The target is a response regulator transcription factor from Nitriliruptor.

Target sequence: MTRILIVEDDPHVAALVTGLLEFEGYEVVTAVDGLEGLFKVRNADVDAVVLDVMMPDIDGTRVLQQLLEEHDGSLPVPILVMTGSTLGARRCRELLGVRAVIDKPFDPEVLVERVREMLAAATDGPTS

Starting nanobody, numbered sequentially: EVQLVESGGGLVQAGGSLRLSCVASGIIKNLDFVAWYRQPPGNERDWVATIVGDVTQYADSVKGRFTVSRDNAKNTLYLQMNSLEPEDTATYYCWDFRTRIWGQGTLVTVSS

Predicted structure:
Amino acid sequence: MTRILIVEDDPHVAALVTGLLEFEGYEVVTAVDGLEGLFKVRNADVDAVVLDVMMPDIDGTRVLQQLLEEHDGSLPVPILVMTGSTLGARRCRELLGVRAVIDKPFDPEVLVERVREMLAAATDGPTS
Amino acid sequence: EVQLVESGGGLVQAGGSLRLSCVASGIIKNLDFVAWYRQPPGNERDWVATIVGDVTQYADSVKGRFTVSRDNAKNTLYLQMNSLEPEDTATYYCWDFRTRIWGQGTLVTVSS
């Protein structure tokens, strides 16, 4: 079963995303901040991450940058970024591409579509 | 065996208000995983608002003007639309995520 990590400090947003993804048949694990998120990327055997970059204490873009540094410029798993910030969105689009970023508030069908896309690309993309 | 029926649309002047209803029946047992969408004439459907459990979320274009609510005893989802603008002109649909069922829609026309 595909396991998706949600990194989100707002419990209402976390509950919304969890409900959408569990309905689609994914197993969901959650983290309430970037440090817990990094720990779970490393330790909880997740297949993808949905990451809110507007968290207190640790900016979500720093989470992305740290994962890229640890993995020599690549990511260990696909990441979909949620953001309510124009500045954070621009940085994340530069790092991950435009389709890996979704604005908050979001159309729930768009969120589900983007998660499916990133998981499909992970199974097809590495093959030449 | 229609599962979702929208009503309450009509012609209204800019600045006015309307309240839409969406009555669910049949296999739709509750309204805790539902949304409102709208389709402007000649355009694609746009997301308006979502209810998932106790959580609501609104598109930026309607936030502060539109409010979703529900009455589970009547199995009815509501959309209260205030401060209507001509760009709110559309056919409004309710959507159930569980069954992937659309209603037939109710037309809202906002004249200037």
């Amino acid at each position: 079963m595909t396991r998706i990590l949600i990194v989100e400090d707002d419990p209402h947003v976390a509950a919304l995303v969890t409900g959408l993804l569990e309905f689609e048949g994914y197993e969901v694990v959650t983290a309430v901040d970037g440090l817990e998120g990094l720990f779970k990327v490393r330790n909880a055997d997740v297949d993808a991450v949905v990451l809110d970059v507007m968290m207190p204490d640790i900016d979500g873009t720093r989470v992305l940058q740290q994962l890229l540094e640890e993995h020599d410029g690549s990511l260990p798993v696909p990441i979909l970024v949620m953001t309510g910030s124009t500045l954070g969105a621009r940085r994340c689009r530069e790092l991950l591409g435009v389709r890996a970023v979704i604005d908050k508030p979001f159309d729930p069908e768009v969120l589900v579509e983007r998660v499916r896309e990133m998981l499909a690309a992970a199974t097809d993309g590495p093959t030449s | 065996e229609v599962q979702l029926v929208e009503s309450g649309g009509g012609l209204v002047q800019a600045g006015g208000s309307l309240r839409l209803s969406c009555v669910a029946s049949g296999i739709i047992k509750n309204l805790d995983f539902v949304a409102w969408y709208r389709q402007p004439p000649g355009n694609e459907r746009d997301w308006v608002a979502t209810i998932v459990g106790d959580v609501t979320q609104y598109a930026d274009s309607v936030k502060g003007r539109f409010t979703v609510s529900r009455d589970n005893a009547k199995n009815t989802l509501y959309l209260q639309m205030n401060s209507l603008e001509p760009e709110d002109t559309a056919t409004y649909y309710c959507w159930d995520f569980r069954t992937r069922i659309w209603g037939q829609g109710t037309l809202v026309t906002v004249s200037s």

Every structure and outcome here comes from computation, not measurement.

Pick the right word for the V55M mutant's predicted binding: stronger or weaker?

Prediction: Weaker. The binder's Val55, in CDR2, rests against the target's His12. With methionine there is no reliable model of the complex, so a poor fit for the longer side chain is only an inference.

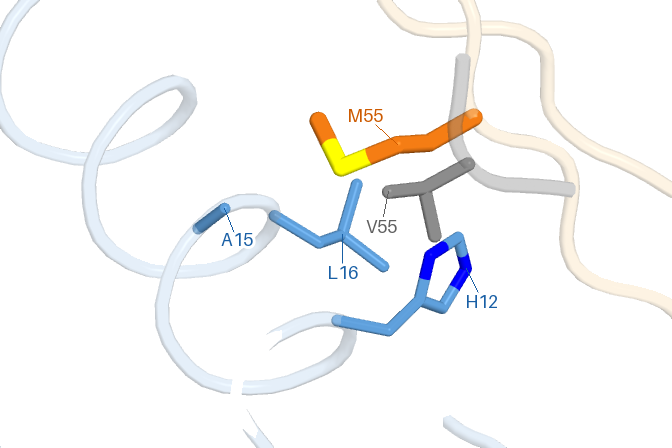
V55M near the target's His12, Ala15 and Leu16, with the old side chain gray, the new one orange and target residues blue. Here and below, any dashes link polar atoms that lie close in one sampled model; the text counts only contacts that most of the models share.

Does F33W+F97Y make this nanobody a weaker predicted binder?

Prediction: Yes, weaker. Phe33 in CDR1 covers the target's Gly19, Leu20 and Phe23, while Phe97 in CDR3 meets the target's Pro108 and Glu109. The mutant cannot be placed confidently. Larger, more polar rings may suit this mostly hydrophobic surface less well.

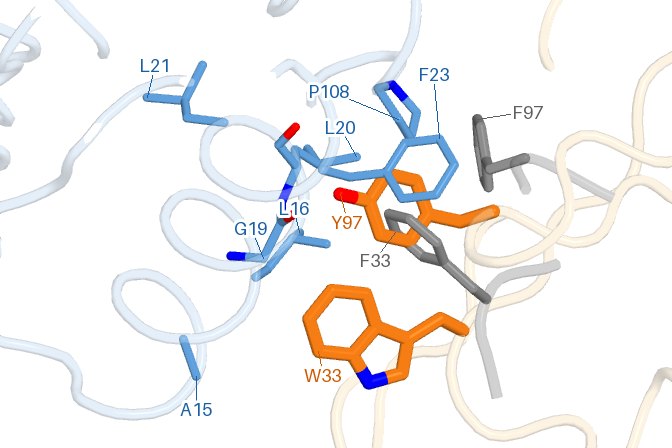
F33W+F97Y beside the target's Gly19, Leu20, Phe23 and Pro108.

Would you expect V55S+Q57I to help this binder engage the target?

Prediction: No, it should greatly hinder engagement. Gln57 in CDR2 lies against the target's Leu16 and Pro105 and hydrogen-bonds to its Phe106 backbone. Isoleucine's side chain cannot make that bond, and serine offers the target's His12 less surface. Either could explain why no convincing complex emerges.

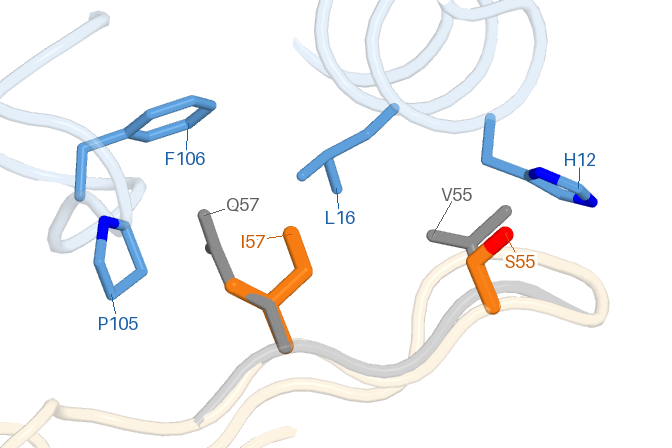
V55S+Q57I, overlaid on the earlier pose, near the target's His12, Leu16, Pro105 and Phe106.

Is the Q57N+F97H+R100N mutant's predicted binding stronger or weaker?

Prediction: Much weaker. The mutations shorten the binder's hydrogen-bonding Gln57, make its position 97 more polar, and remove the charge that pairs CDR3's Arg100 with the target's Glu24 and Glu109. The pose is uncertain, and the effects cannot be separated.

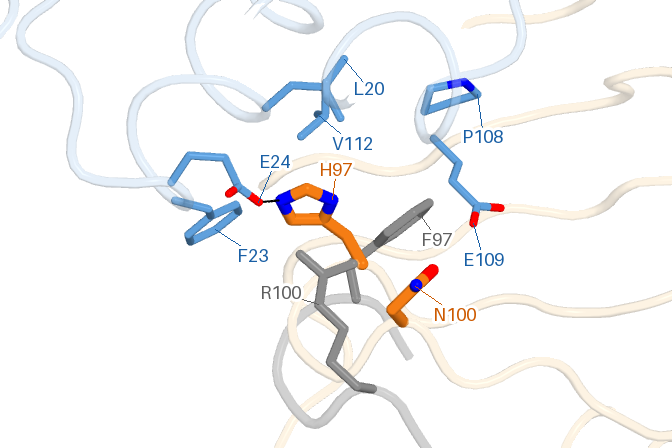
F97H and R100N near the target's Glu24, Pro108 and Glu109.

Does F33T+R98K weaken predicted binding?

Prediction: No, it strengthens it. In CDR1, the smaller Thr33 keeps only the contact with the target's Phe23. In CDR3, Arg98 also leans on that ring, whereas Lys98 has no consistent partner in this model. These lost contacts do not explain the gain, but both mutations enter the best design so far.

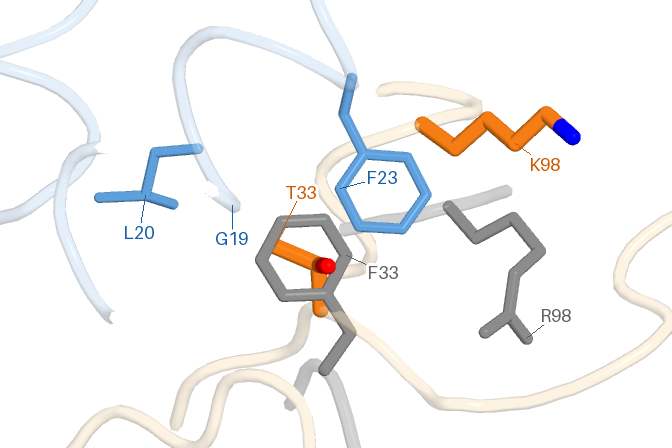
F33T+R98K beside the target's Gly19, Leu20 and Phe23.

Would you expect V52A+F97I+R100K to help engagement?

Prediction: Yes, it should help. The binder's Ile97 keeps phenylalanine's contacts with the target's Leu20 and Pro108 and adds Phe23, suggesting that a branched hydrophobic side chain fits well. Lys100 preserves the salt bridge to the target's Glu24. In CDR2, Ala52 merely grazes the target's Leu16, where valine lay against Leu16, Gly19 and Leu20.

Elsewhere, framework Arg45 gains a salt bridge to the target's Glu109, while the binder's Thr50 and Asp60 ease away from the target's Pro108 and Pro105. All three mutations carry forward, with none individually credited.

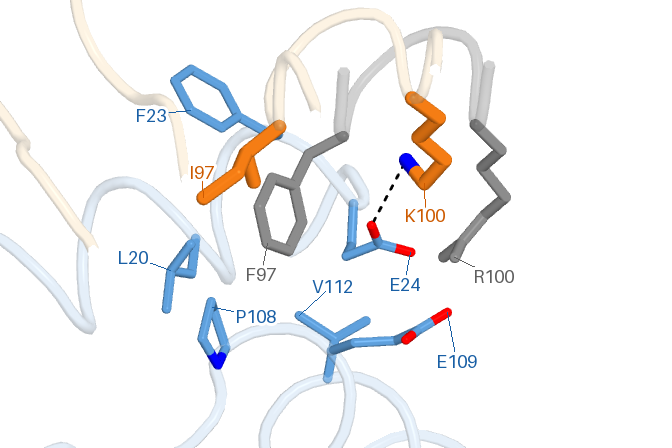
F97I and R100K near the target's Leu20, Phe23, Glu24 and Pro108.

Stronger or weaker: which describes predicted binding after Q57P+I97L?

Prediction: Far weaker than the best design so far. Proline removes the binder's Gln57 amide and constrains the backbone, while leucine reshapes the side chain facing the target's Leu20, Phe23 and Pro108. Either may contribute to the lack of a dependable pose.

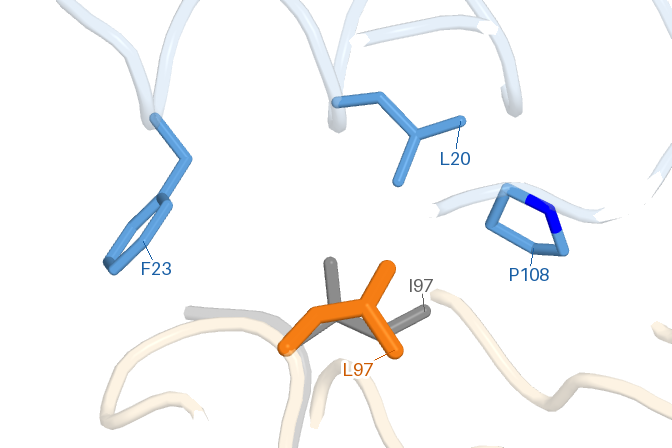
I97L beside the target's Leu20, Phe23 and Pro108.

Does T50S+Y58R+I97N make this a weaker predicted binder?

Prediction: Yes, much weaker. In CDR2, Thr50 only brushes the target's Leu16 and Pro108, and Tyr58 its Pro105. The binder's Ile97 sits against hydrophobic residues, making polar asparagine a plausible culprit, though it is not tested alone and the mutant's placement is unclear.

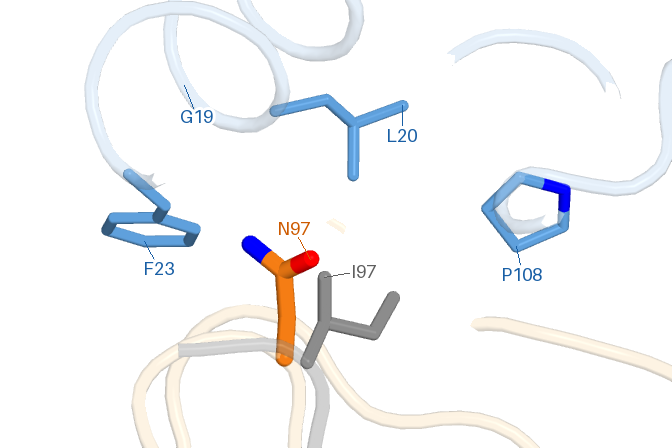
I97N, overlaid on the earlier pose, near the target's Leu20, Phe23 and Pro108.

Should A52Y+Q57V help the binder engage its target?

Prediction: No, it should hinder engagement severely. Tyrosine may crowd the target helix around Leu16, which alanine only skims, and valine cannot reproduce glutamine's hydrogen bond to the target's Phe106. No trustworthy complex emerges.

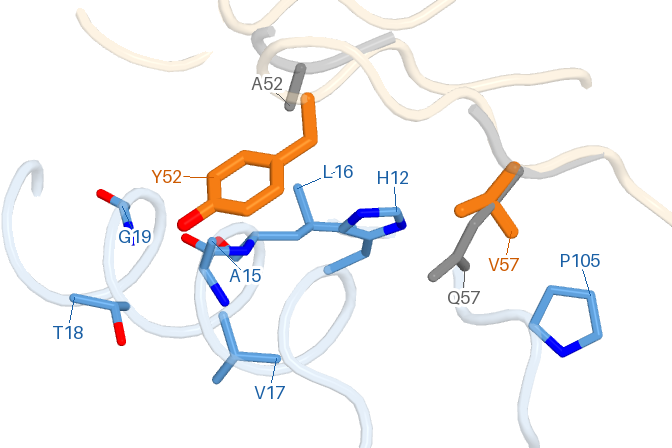
A52Y+Q57V, overlaid on the earlier pose, near the target's Ala15, Leu16 and Pro105.

Pick the word for the A52P+Q57E mutant's predicted binding: stronger or weaker?

Prediction: Much weaker. Glutamate resembles the binder's Gln57 in shape, but it is charged and cannot donate a hydrogen bond, which may matter at the target's Phe106 backbone. Proline could also distort CDR2. With the pose unresolved, both remain inferences.

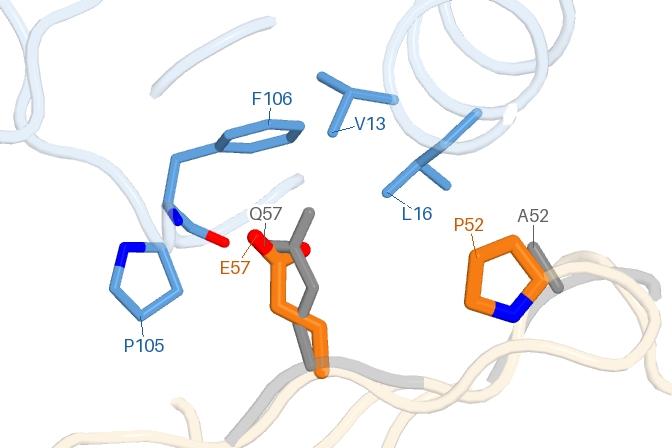
A52P+Q57E, overlaid on the earlier pose, near the target's Leu16, Pro105 and Phe106.

Does Q57N+K98V weaken modelled binding?

Prediction: Yes, greatly. Asparagine keeps the amide but may be too short to reach the target's Phe106. Valine replaces the binder's Lys98, which in the best design so far rests on the target's Phe23. The mutant has no reliable placement.

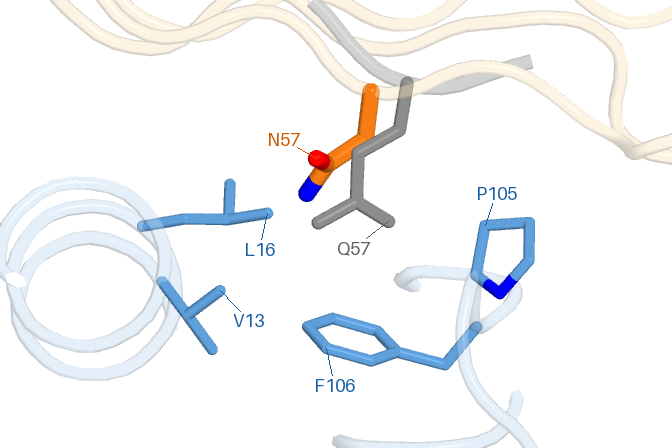
Q57N beside the target's Leu16, Pro105 and Phe106.

Would you expect Q57Y to help engagement?

Prediction: No, it should hinder it sharply. Replacing the binder's Gln57 is here enough on its own to lose a confident model. A bulky ring probably cannot reproduce glutamine's fit against the target's Leu16, Pro105 and Phe106 backbone.

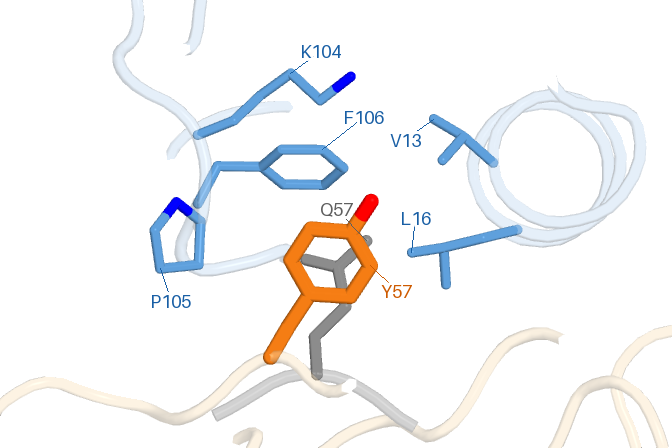
Q57Y beside the target's Leu16, Lys104, Pro105 and Phe106.

Is predicted binding stronger or weaker with T33F?

Prediction: Stronger. The binder's Thr33 touches only the target's Phe23, while the restored ring spans Leu16, Gly19 and Phe23. Glycine has no side chain, so it plausibly leaves room for a ring against the helix. The earlier F33T+R98K gain may therefore have come from Lys98, or depended on the surrounding sequence. Phe33 is kept.

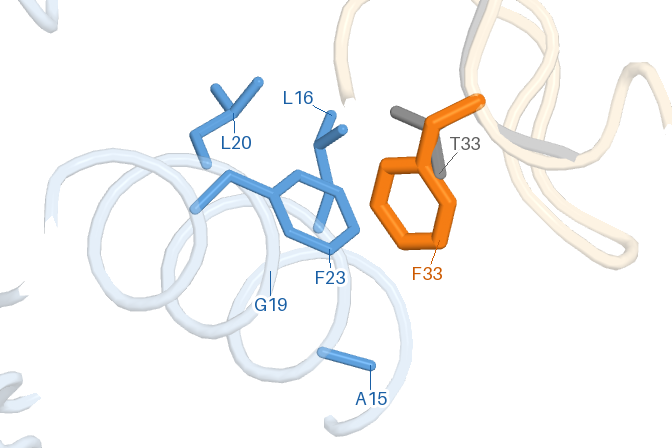
T33F beside the target's Leu16, Gly19 and Phe23.

Does T99R make this nanobody a weaker predicted binder?

Prediction: No, a stronger one. Neither residue at this CDR3 position consistently touches the target. Elsewhere, the binder's Trp95 gains a hydrogen bond to the target's Glu109, while framework Tyr37 loses one to that residue's backbone. The benefit may be indirect, and Arg99 joins the best design so far.

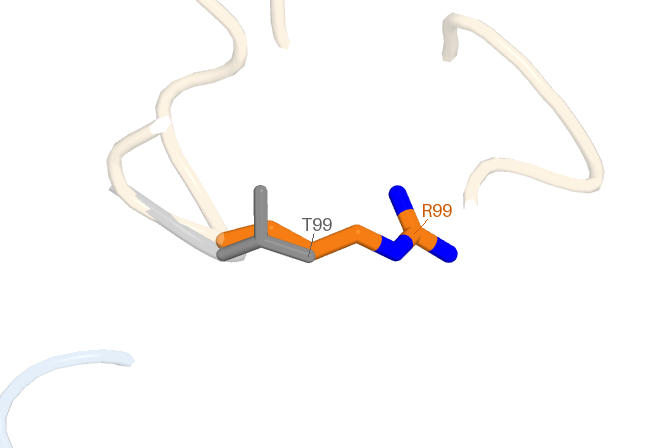
T99R, with no target residue close enough to draw.

Would you expect I97H+K100R to help this binder engage the target?

Prediction: No, it should greatly hinder engagement. The binder's Ile97 nestles against the target's Leu20 and Pro108, and Lys100 pairs with the target's Glu24 and Glu109. Arginine makes those same bridges in the starting design, so polar histidine seems the likelier problem, although the mutant's pose is uncertain.

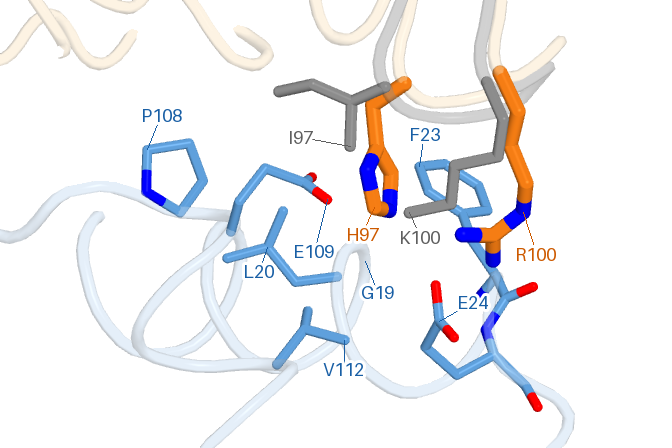
I97H+K100R, overlaid on the earlier pose, near the target's Leu20, Glu24, Pro108 and Glu109.

Which word fits the F33L+T50S+W95F mutant's predicted binding: stronger or weaker?

Prediction: Far weaker. Leucine removes the binder's ring from the target's Leu16, Gly19 and Phe23, serine trims a marginal contact, and phenylalanine lacks the NH that Trp95 offers the target's Glu109. No convincing complex emerges, and no single mutation can be blamed.

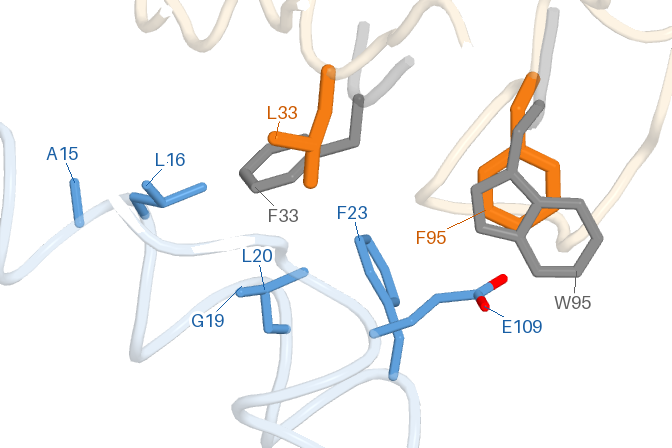
F33L and W95F near the target's Leu16, Gly19, Phe23 and Glu109.

The best design overall carries V52A+F97I+R98K+T99R+R100K. It is predicted to bind far better than the start, with moderate confidence in its modelled interface.

Final sequence: EVQLVESGGGLVQAGGSLRLSCVASGIIKNLDFVAWYRQPPGNERDWVATIAGDVTQYADSVKGRFTVSRDNAKNTLYLQMNSLEPEDTATYYCWDIKRKIWGQGTLVTVSS

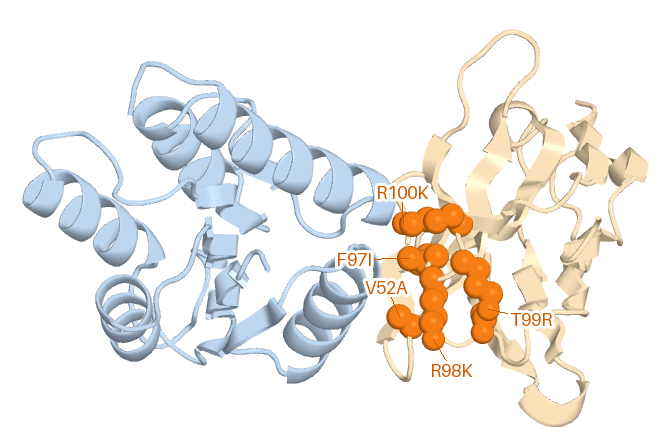
The final complex, with the target pale blue, the binder pale orange and side chains that differ from the start as orange spheres.

For this target, the predictions favor hydrophobic packing bordered by polar contacts. On the binder, that means aromatic Phe33 over the target's Leu16, Gly19 and Phe23, and branched Ile97 against the target's Leu20 and Pro108. The binder's Gln57 and Trp95 supply hydrogen bonds to the target's Phe106 backbone and Glu109, respectively, while a positive charge at binder position 100 meets the target's Glu24 and Glu109.

Framework Tyr37 and Trp47, never mutated here, hold the target's stretch from Pro105 to Pro108. The binder's Val55 and Lys98 rest on the target's His12 and Phe23, and arginine is favored at binder position 99 without a steady contact.

The predictions argue most consistently against replacing Gln57. They also disfavor methionine at binder position 55 and polar side chains at 97, although the evidence at 97 comes entirely from combined mutations.